The target was a DUF1330 domain-containing protein from Cellvibrionales.

Target sequence: MSETLHVDSIEPSAEQLKALQAIDPEGPFHFVNFLAFKDEAEYPAEHKLAKAKLSGSDAYDKYGAVALAQIIQRGGRLITLNTVELEVIGSSGPWHRVATMEYPNIAAFLDMIADPVYQQALVHRDAGLKDTIVLVTRPQLKAPIG

Starting minibinder sequence: AAEKFLDAMENSKGVLSVDEMHELARFFIEIVEELIDEPLDVPGLYAEVGRLKTPQEVVDYARELFRKELGI

In silico complex, binder last:
């Protein structure tokens, strides 16, 4: 009956990347990132930060800053950046942060992940990130109401 | 990328609180650190950011850091 929804990966599968490339590319899209961090960052032994004993979230923030700059460069935006207080319904976590990034189209995302500066920053993501779910969504409303 | 990020900070200073602007400045410090090969005193720069009292001061700080470390 029950099946594991995610099997221990912080990177998209080949099937997920194929599906992403097949959707209607016209945006905007919101990439909703659920993030769980390691207690202590794990860098490759040769990396200059291997002995720095950064927290997982501090390491991830190094990647996150670069990623955000790359997103802004391509016409994207940071929509929300939230600390998780608790899961009030469900038990998918624990999660530490939920971040929503806007891309104007899928081509912008694909161009970013191919960029050498982005790729070089991935070491920080791998060092700090324990688990993630990333959902590609389309906004139904473009601004808050109330 | 660094220059566009600074433009985004400038455009946000009328909307975001000073505390939120502090967060953007910390992200900017991380961008600078990634772009230079020299050691950067990130904790020290974070402390300097934390003492800034207005969004304009935060933008000015980030632009001076850009000029000093990456600029012309």

All structures and effects on binding described here are a prediction model's presumably reasonable estimates, and none was measured.

## Step 1: Phenylalanine at position 34

Phenylalanine in place of Glu34, in the binder's second helix, improved predicted binding. The glutamate had rested against the target's Val66 and formed a hydrogen bond with His124. The ring gave up that bond but kept Val66 and also reached Val117, Gln120 and Ala121. Covering this largely nonpolar patch was probably worth more than the polar contact it displaced. The variant became the parent sequence, on which further mutations were made.

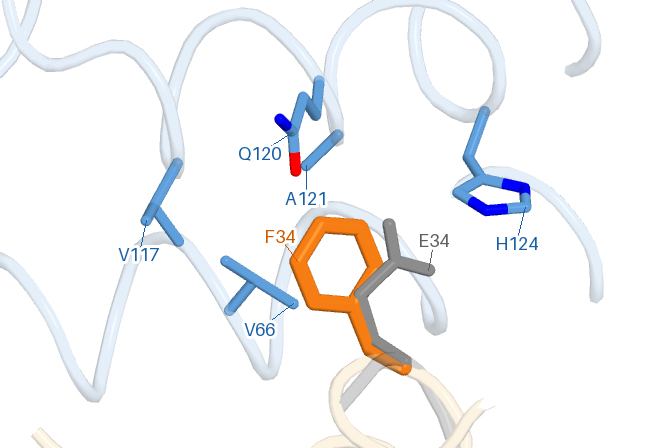
Phenylalanine (orange) in place of the binder's Glu34 (gray), with target residues Val66, Val117, Gln120, Ala121 and His124 in blue. In every panel, a dashed line is a polar contact in that particular model; the text counts only contacts that most of the models share.

## Step 2: Leucine at position 30

With leucine in place of Glu30, one turn earlier on the same helix, the design came out far ahead in the prediction. The glutamate had formed a salt bridge with the target's Lys62 and touched Ala65. Leucine lay against both of these and Asp61, while the binder's Asp37, in a loop, gained a salt bridge to the target's Lys48.

Charged residues also offer nonpolar surface, notably the long hydrocarbon stem of lysine. Leucine may have covered that surface without the cost of stripping water from a carboxylate or holding it near Asp61. The mutation was kept.

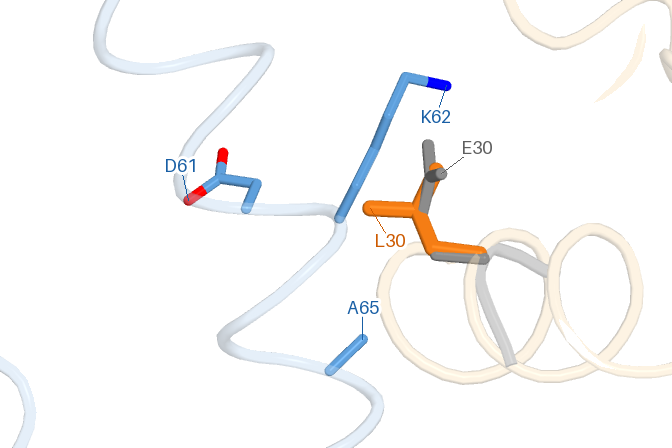
Leucine in place of Glu30, with the target's Asp61, Lys62 and Ala65.

## Step 3: Glutamate at position 34

Restoring glutamate in place of Phe34 reduced predicted binding. The hydrogen bond to the target's His124 returned and Val66 stayed in contact, but Val117, Gln120 and Ala121 were lost. The preference for the ring therefore held with Leu30 present as well, and the parent sequence retained Phe34.

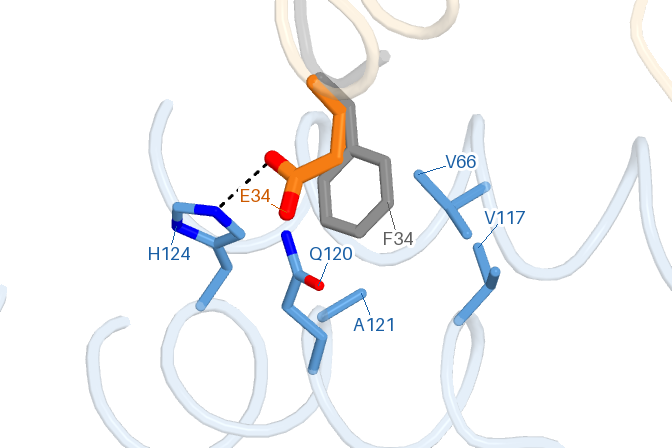
Glutamate in place of Phe34, with the target's Val66, Val117, Gln120, Ala121 and His124.

## Step 4: Lysine at position 30

Lysine in place of Leu30 made a far poorer predicted binder. Whereas leucine had fitted against the target's Asp61, Lys62 and Ala65, this variant could not be placed reliably on the target, so its contacts are unknown. A positive charge beside Lys62 may have been unfavorable, and the advantage of leucine over both glutamate and lysine suggests a site ill suited to either charge. Leu30 stayed.

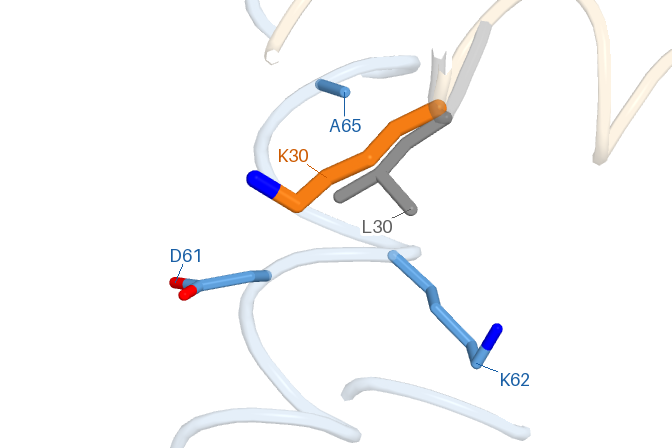
Lysine in place of Leu30, with the target's Asp61, Lys62 and Ala65.

## Step 5: Methionine at position 1 and leucine at position 31

Methionine in place of Ala1, at the binder's amino terminus, and leucine in place of Ile31, in its second helix, were together predicted to improve binding. Ala1 had touched the target's Ala69 and made a backbone hydrogen bond to Gln73; methionine lay along Ala69 and Gln70 without that bond. At position 31, contact shifted from the target's Ala65 and Ala69 to Val66 and Ala69.

Nearby binder residues adjusted too: Phe27 left the target's Leu68 and met Asp61 and Gly64, and Leu30 lost touch with Ala65. The nonpolar face may have settled more comfortably on the target helix, but neither mutation was tested alone. Both entered the parent sequence.

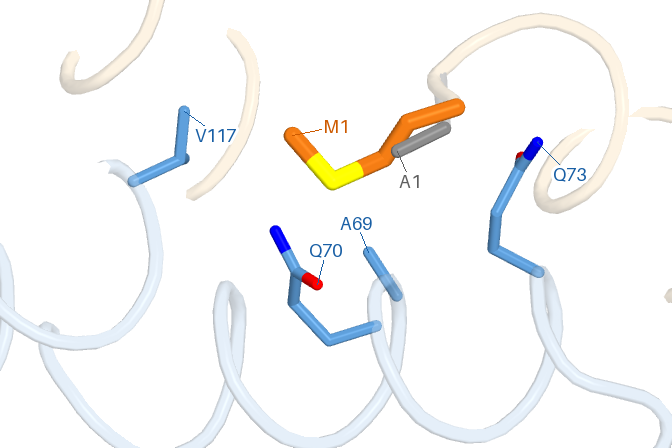
Methionine in place of Ala1, with the target's Ala69, Gln70, Gln73 and Val117.

## Step 6: Arginine at position 27

Arginine in place of Phe27, in the second helix, left predicted binding essentially unchanged. The ring had covered the target's Asp61, Gly64 and Ala65, along with Leu81 on a strand. Arginine instead formed a salt bridge with Asp61 while approaching the like charge of the target's Arg97. Gains and losses may have roughly canceled, and the mutation was not adopted.

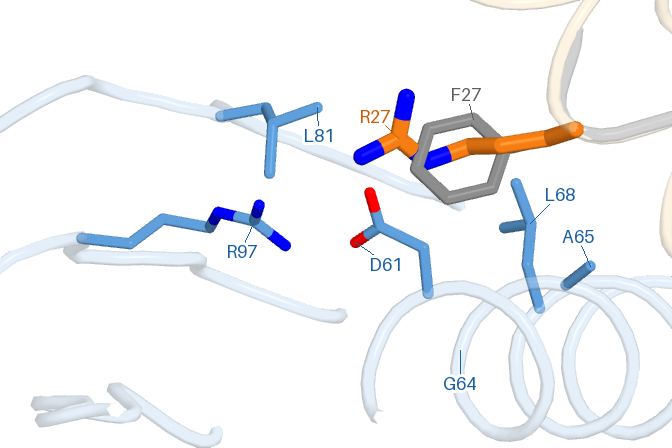
Arginine in place of Phe27, with the target's Asp61, Gly64, Ala65, Leu68, Leu81 and Arg97.

## Step 7: Serine at position 27

A variant with serine in place of Phe27 came out about level with the parent sequence in the prediction. The small polar side chain only grazed the target's Ala65 and Leu68. Since most of the ring's contact could be removed at no evident cost, it probably contributed less than its size suggested. Phe27 remained, as serine offered no advantage.

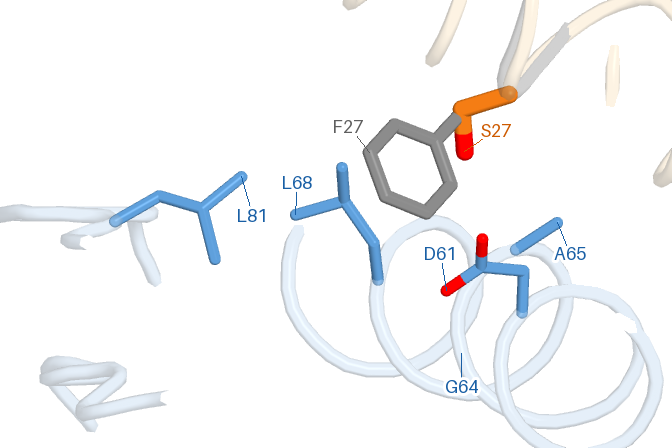
Serine in place of Phe27, with the target's Asp61, Gly64, Ala65, Leu68 and Leu81.

## Step 8: Histidine at position 4

In the binder's first helix, histidine in place of Lys4 made no appreciable difference to predicted binding. Both side chains leaned on the target's Gln73. Histidine is mostly uncharged at neutral pH, so this contact apparently did not depend on the charge of lysine. The mutation was set aside.

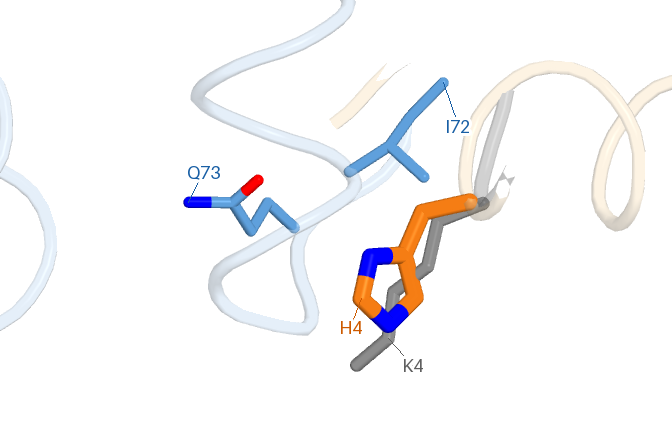
Histidine in place of Lys4, with the target's Ile72 and Gln73.

## Step 9: Lysine at position 22

Predicted binding was about the same with lysine in place of His22. Although this position belongs to the second helix, which supplied much of the interface, neither residue made lasting contact with the target. The added charge presumably had no partner within reach, and His22 was retained.

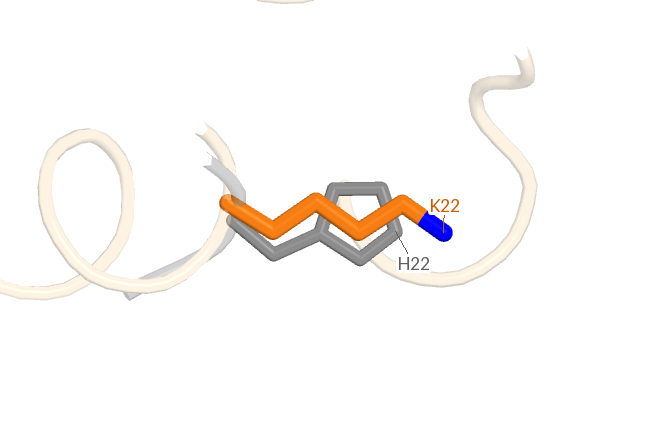
Lysine in place of His22, with no target residue near enough to be drawn.

## Step 10: Arginine at position 27 and isoleucine at position 34

Arginine in place of Phe27, combined with isoleucine in place of Phe34, was predicted to impair binding. Arg27 again lay near the target's Arg97, this time without a salt bridge to Asp61. The shorter, branched Ile34 touched the target's Lys62 and Val66 but did not reach Val117, Gln120 or Ala121.

Because arginine alone had been tolerated, loss of the ring at position 34 is the likelier cause, although isoleucine was not tested separately and the mutations may have interacted. Neither was carried forward.

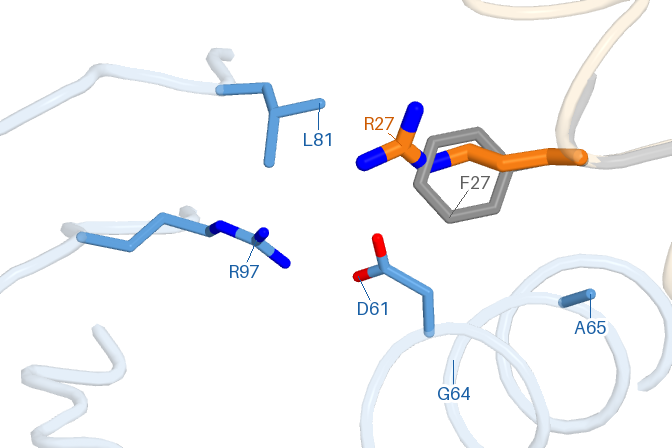
Arginine in place of Phe27, with the target's Asp61, Gly64, Ala65, Leu81 and Arg97.

## Step 11: Serine at position 33

Serine in place of Glu33, in the second helix, put the design behind in the prediction. The glutamate had formed a salt bridge with the target's Lys62, whereas serine, short and neutral, made no persistent contact. With leucine at position 30, Glu33 had been the binder's remaining acidic partner for that lysine, which may explain its value. It stayed in the parent sequence.

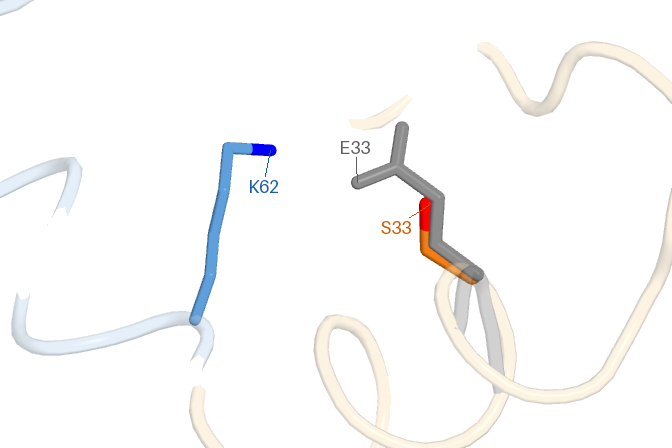
Serine in place of Glu33, with the target's Lys62.

## Step 12: Arginine at position 33

The variant with arginine in place of Glu33 was expected to be a much weaker binder. No dependable arrangement of the complex emerged, so any explanation rests on the parent structure. There, reversing the charge would both remove the salt bridge and set a cation beside the target's Lys62. Such repulsion would account for a larger penalty than serine had incurred. The variant was discarded.

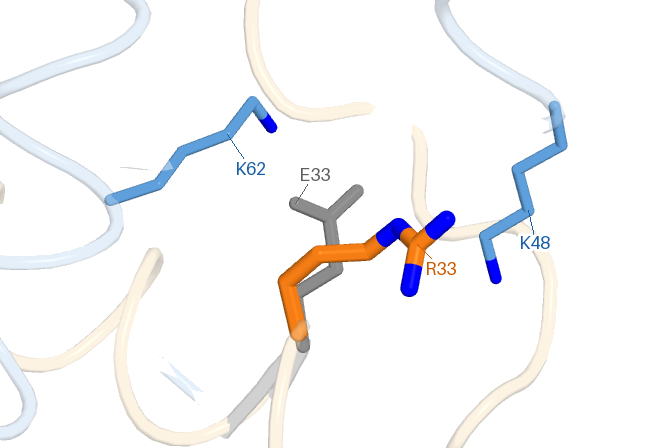
Arginine in place of Glu33, laid onto the pose of the parent sequence, with the target's Lys48 and Lys62.

## Step 13: Aspartate at position 50

Aspartate in place of Gly50, in the third helix, had no clear effect on predicted binding. Neither residue engaged the target in a sustained way, which probably explains why a new side chain and a negative charge mattered so little. The parent sequence kept its glycine.

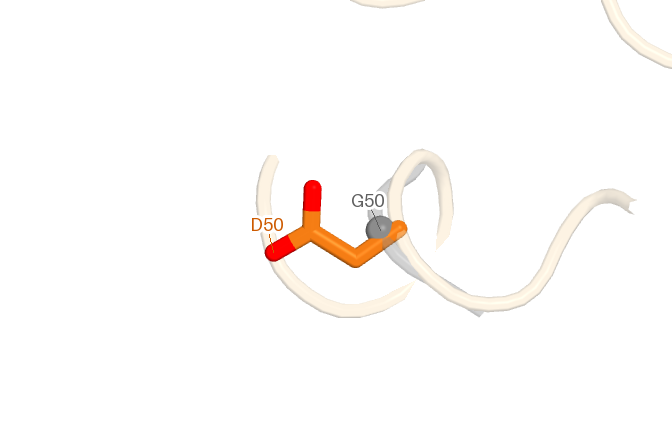
Aspartate in place of Gly50, with no target residue close enough to be shown.

## Step 14: Glutamine at position 4

Glutamine in place of Lys4 gave a comparable predicted binder. Where lysine had rested on the target's Gln73, glutamine merely brushed Ile72 and Gln73. Loosening the contact thus seemed to cost little, as might be expected at the rim of an interface. Lys4 was left as it was.

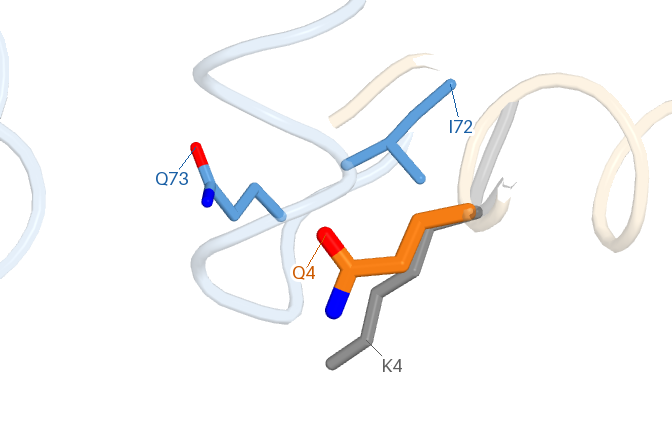
Glutamine in place of Lys4, with the target's Ile72 and Gln73.

## Step 15: Leucine at position 4

With leucine in place of Lys4, predicted binding was effectively unchanged. Leucine took over the contact with the target's Gln73 and added no other. A nonpolar side chain probably had little to gain against this polar neighbor, and the mutation was not taken up.

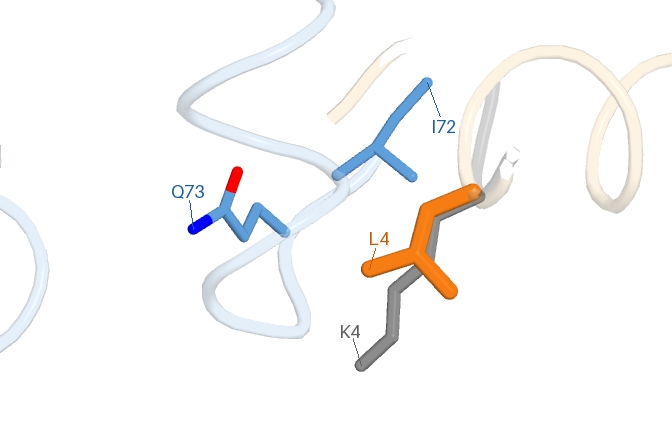
Leucine in place of Lys4, with the target's Ile72 and Gln73.

## Step 16: Isoleucine at position 4

Isoleucine in place of Lys4 came out neither ahead nor behind in the prediction. Contact moved from the target's Gln73 to Ile72, and the binder's Met1 additionally reached the target's Val117. These nonpolar pairings looked favorable, so the contacts do not explain the lack of a gain. The parent sequence was not altered.

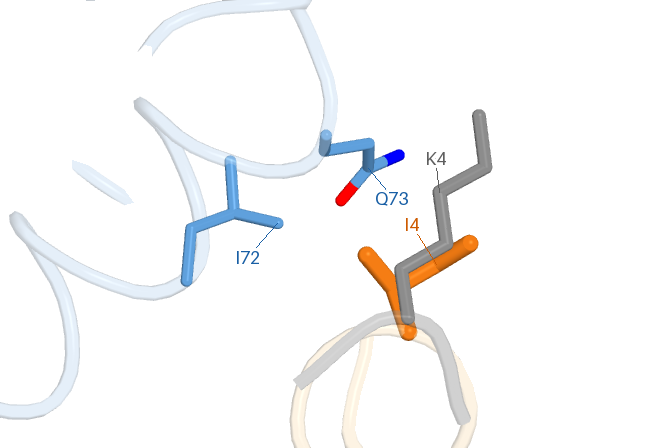
Isoleucine in place of Lys4, with the target's Ile72 and Gln73.

## Step 17: Serine at position 1

The design with serine in place of Met1 was expected to bind about as well as the parent sequence. Methionine had lain against the target's Ala69 and Gln70; serine only skimmed Ala69 and Gln73, and the binder's Lys4 lost its contact with Gln73. This tolerance hints that Leu31 mattered more in step 5, without establishing it. Met1 was retained.

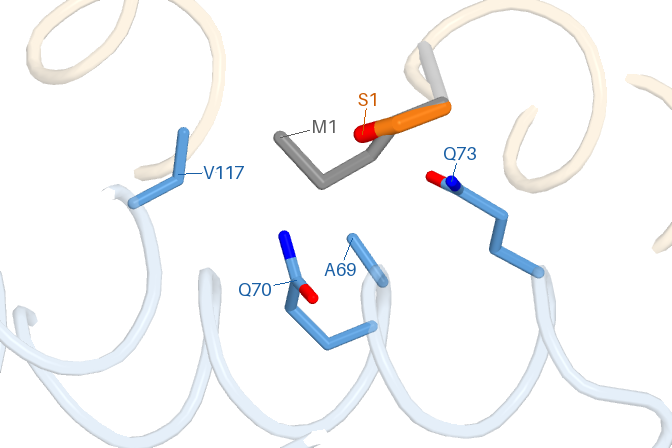
Serine in place of Met1, with the target's Ala69, Gln70, Gln73 and Val117.

## Step 18: Asparagine at position 27

Asparagine in place of Phe27 left predicted binding much as it was. The ring's broad contact gave way to glancing approaches to the target's Gly64, Ala65 and Leu68, while the binder's Glu23 came to rest on the target's Leu81. That may have compensated a little, though serine had been tolerated without it. Asparagine was not kept.

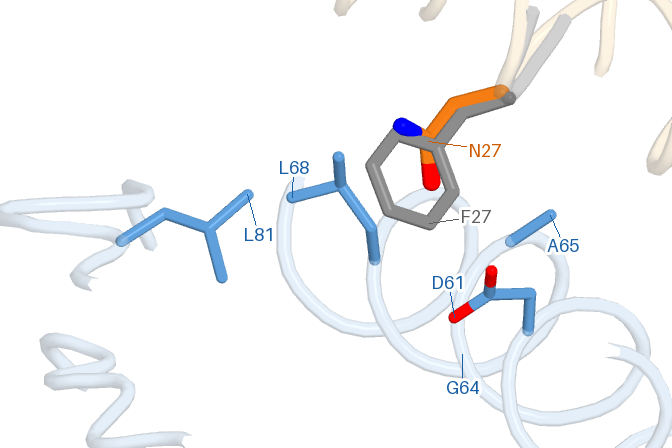
Asparagine in place of Phe27, with the target's Asp61, Gly64, Ala65, Leu68 and Leu81.

## Step 19: Tyrosine at position 27

Tyrosine in place of Phe27 was predicted neither to improve nor to impair binding. Its ring covered the same target residues, Asp61, Gly64, Ala65 and Leu81, and the added hydroxyl found no evident hydrogen-bonding partner on the target. Phe27 stayed.

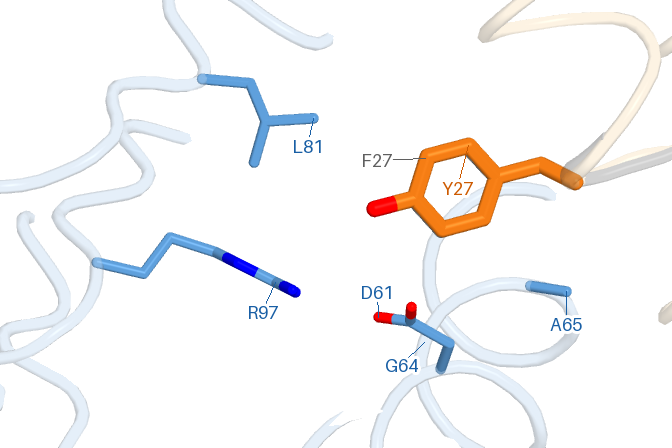
Tyrosine in place of Phe27, with the target's Asp61, Gly64, Ala65, Leu81 and Arg97.

## The resulting design and the target's preferences

The best design was the parent sequence established in step 5, which differed from the start by Met1, Leu30, Leu31 and Phe34. It was a far better predicted binder than the starting sequence, and its interface was modeled with confidence.

Final sequence: MAEKFLDAMENSKGVLSVDEMHELARFFILLVEFLIDEPLDVPGLYAEVGRLKTPQEVVDYARELFRKELGI

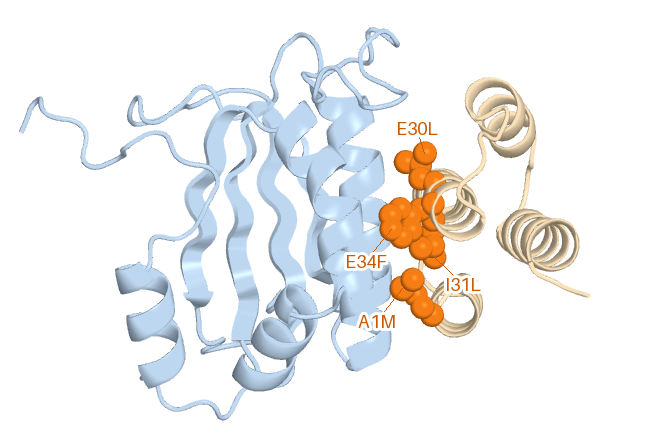
The whole final complex, with the target in pale blue, the binder in pale orange and side chains that differ from the start as orange spheres.

The predictions favored a binder that laid a nonpolar face along the target's helical stretch from Asp61 to Gln73, with an acidic residue alongside. The clearest preferences were in the binder's second helix: leucine at position 30 against the target's Asp61 and Lys62, glutamate at 33 to pair with Lys62, and phenylalanine at 34 to span Val66, Val117, Gln120 and Ala121. Leu31 and Met1 were favored as a pair, although serine later served equally well at position 1.

The binder's Phe5 and Ala8 added nonpolar contact around the target's Ile72, and its Asp37 paired with the target's Lys48, but these positions were never varied. Binder positions 4 and 27 touched the target yet accepted every single substitution tried, as did positions 22 and 50 away from the interface.

The predictions argued against either charge at position 30, especially lysine, against removing or above all reversing the charge at 33, and against exchanging the ring at 34 for glutamate or, less certainly, isoleucine.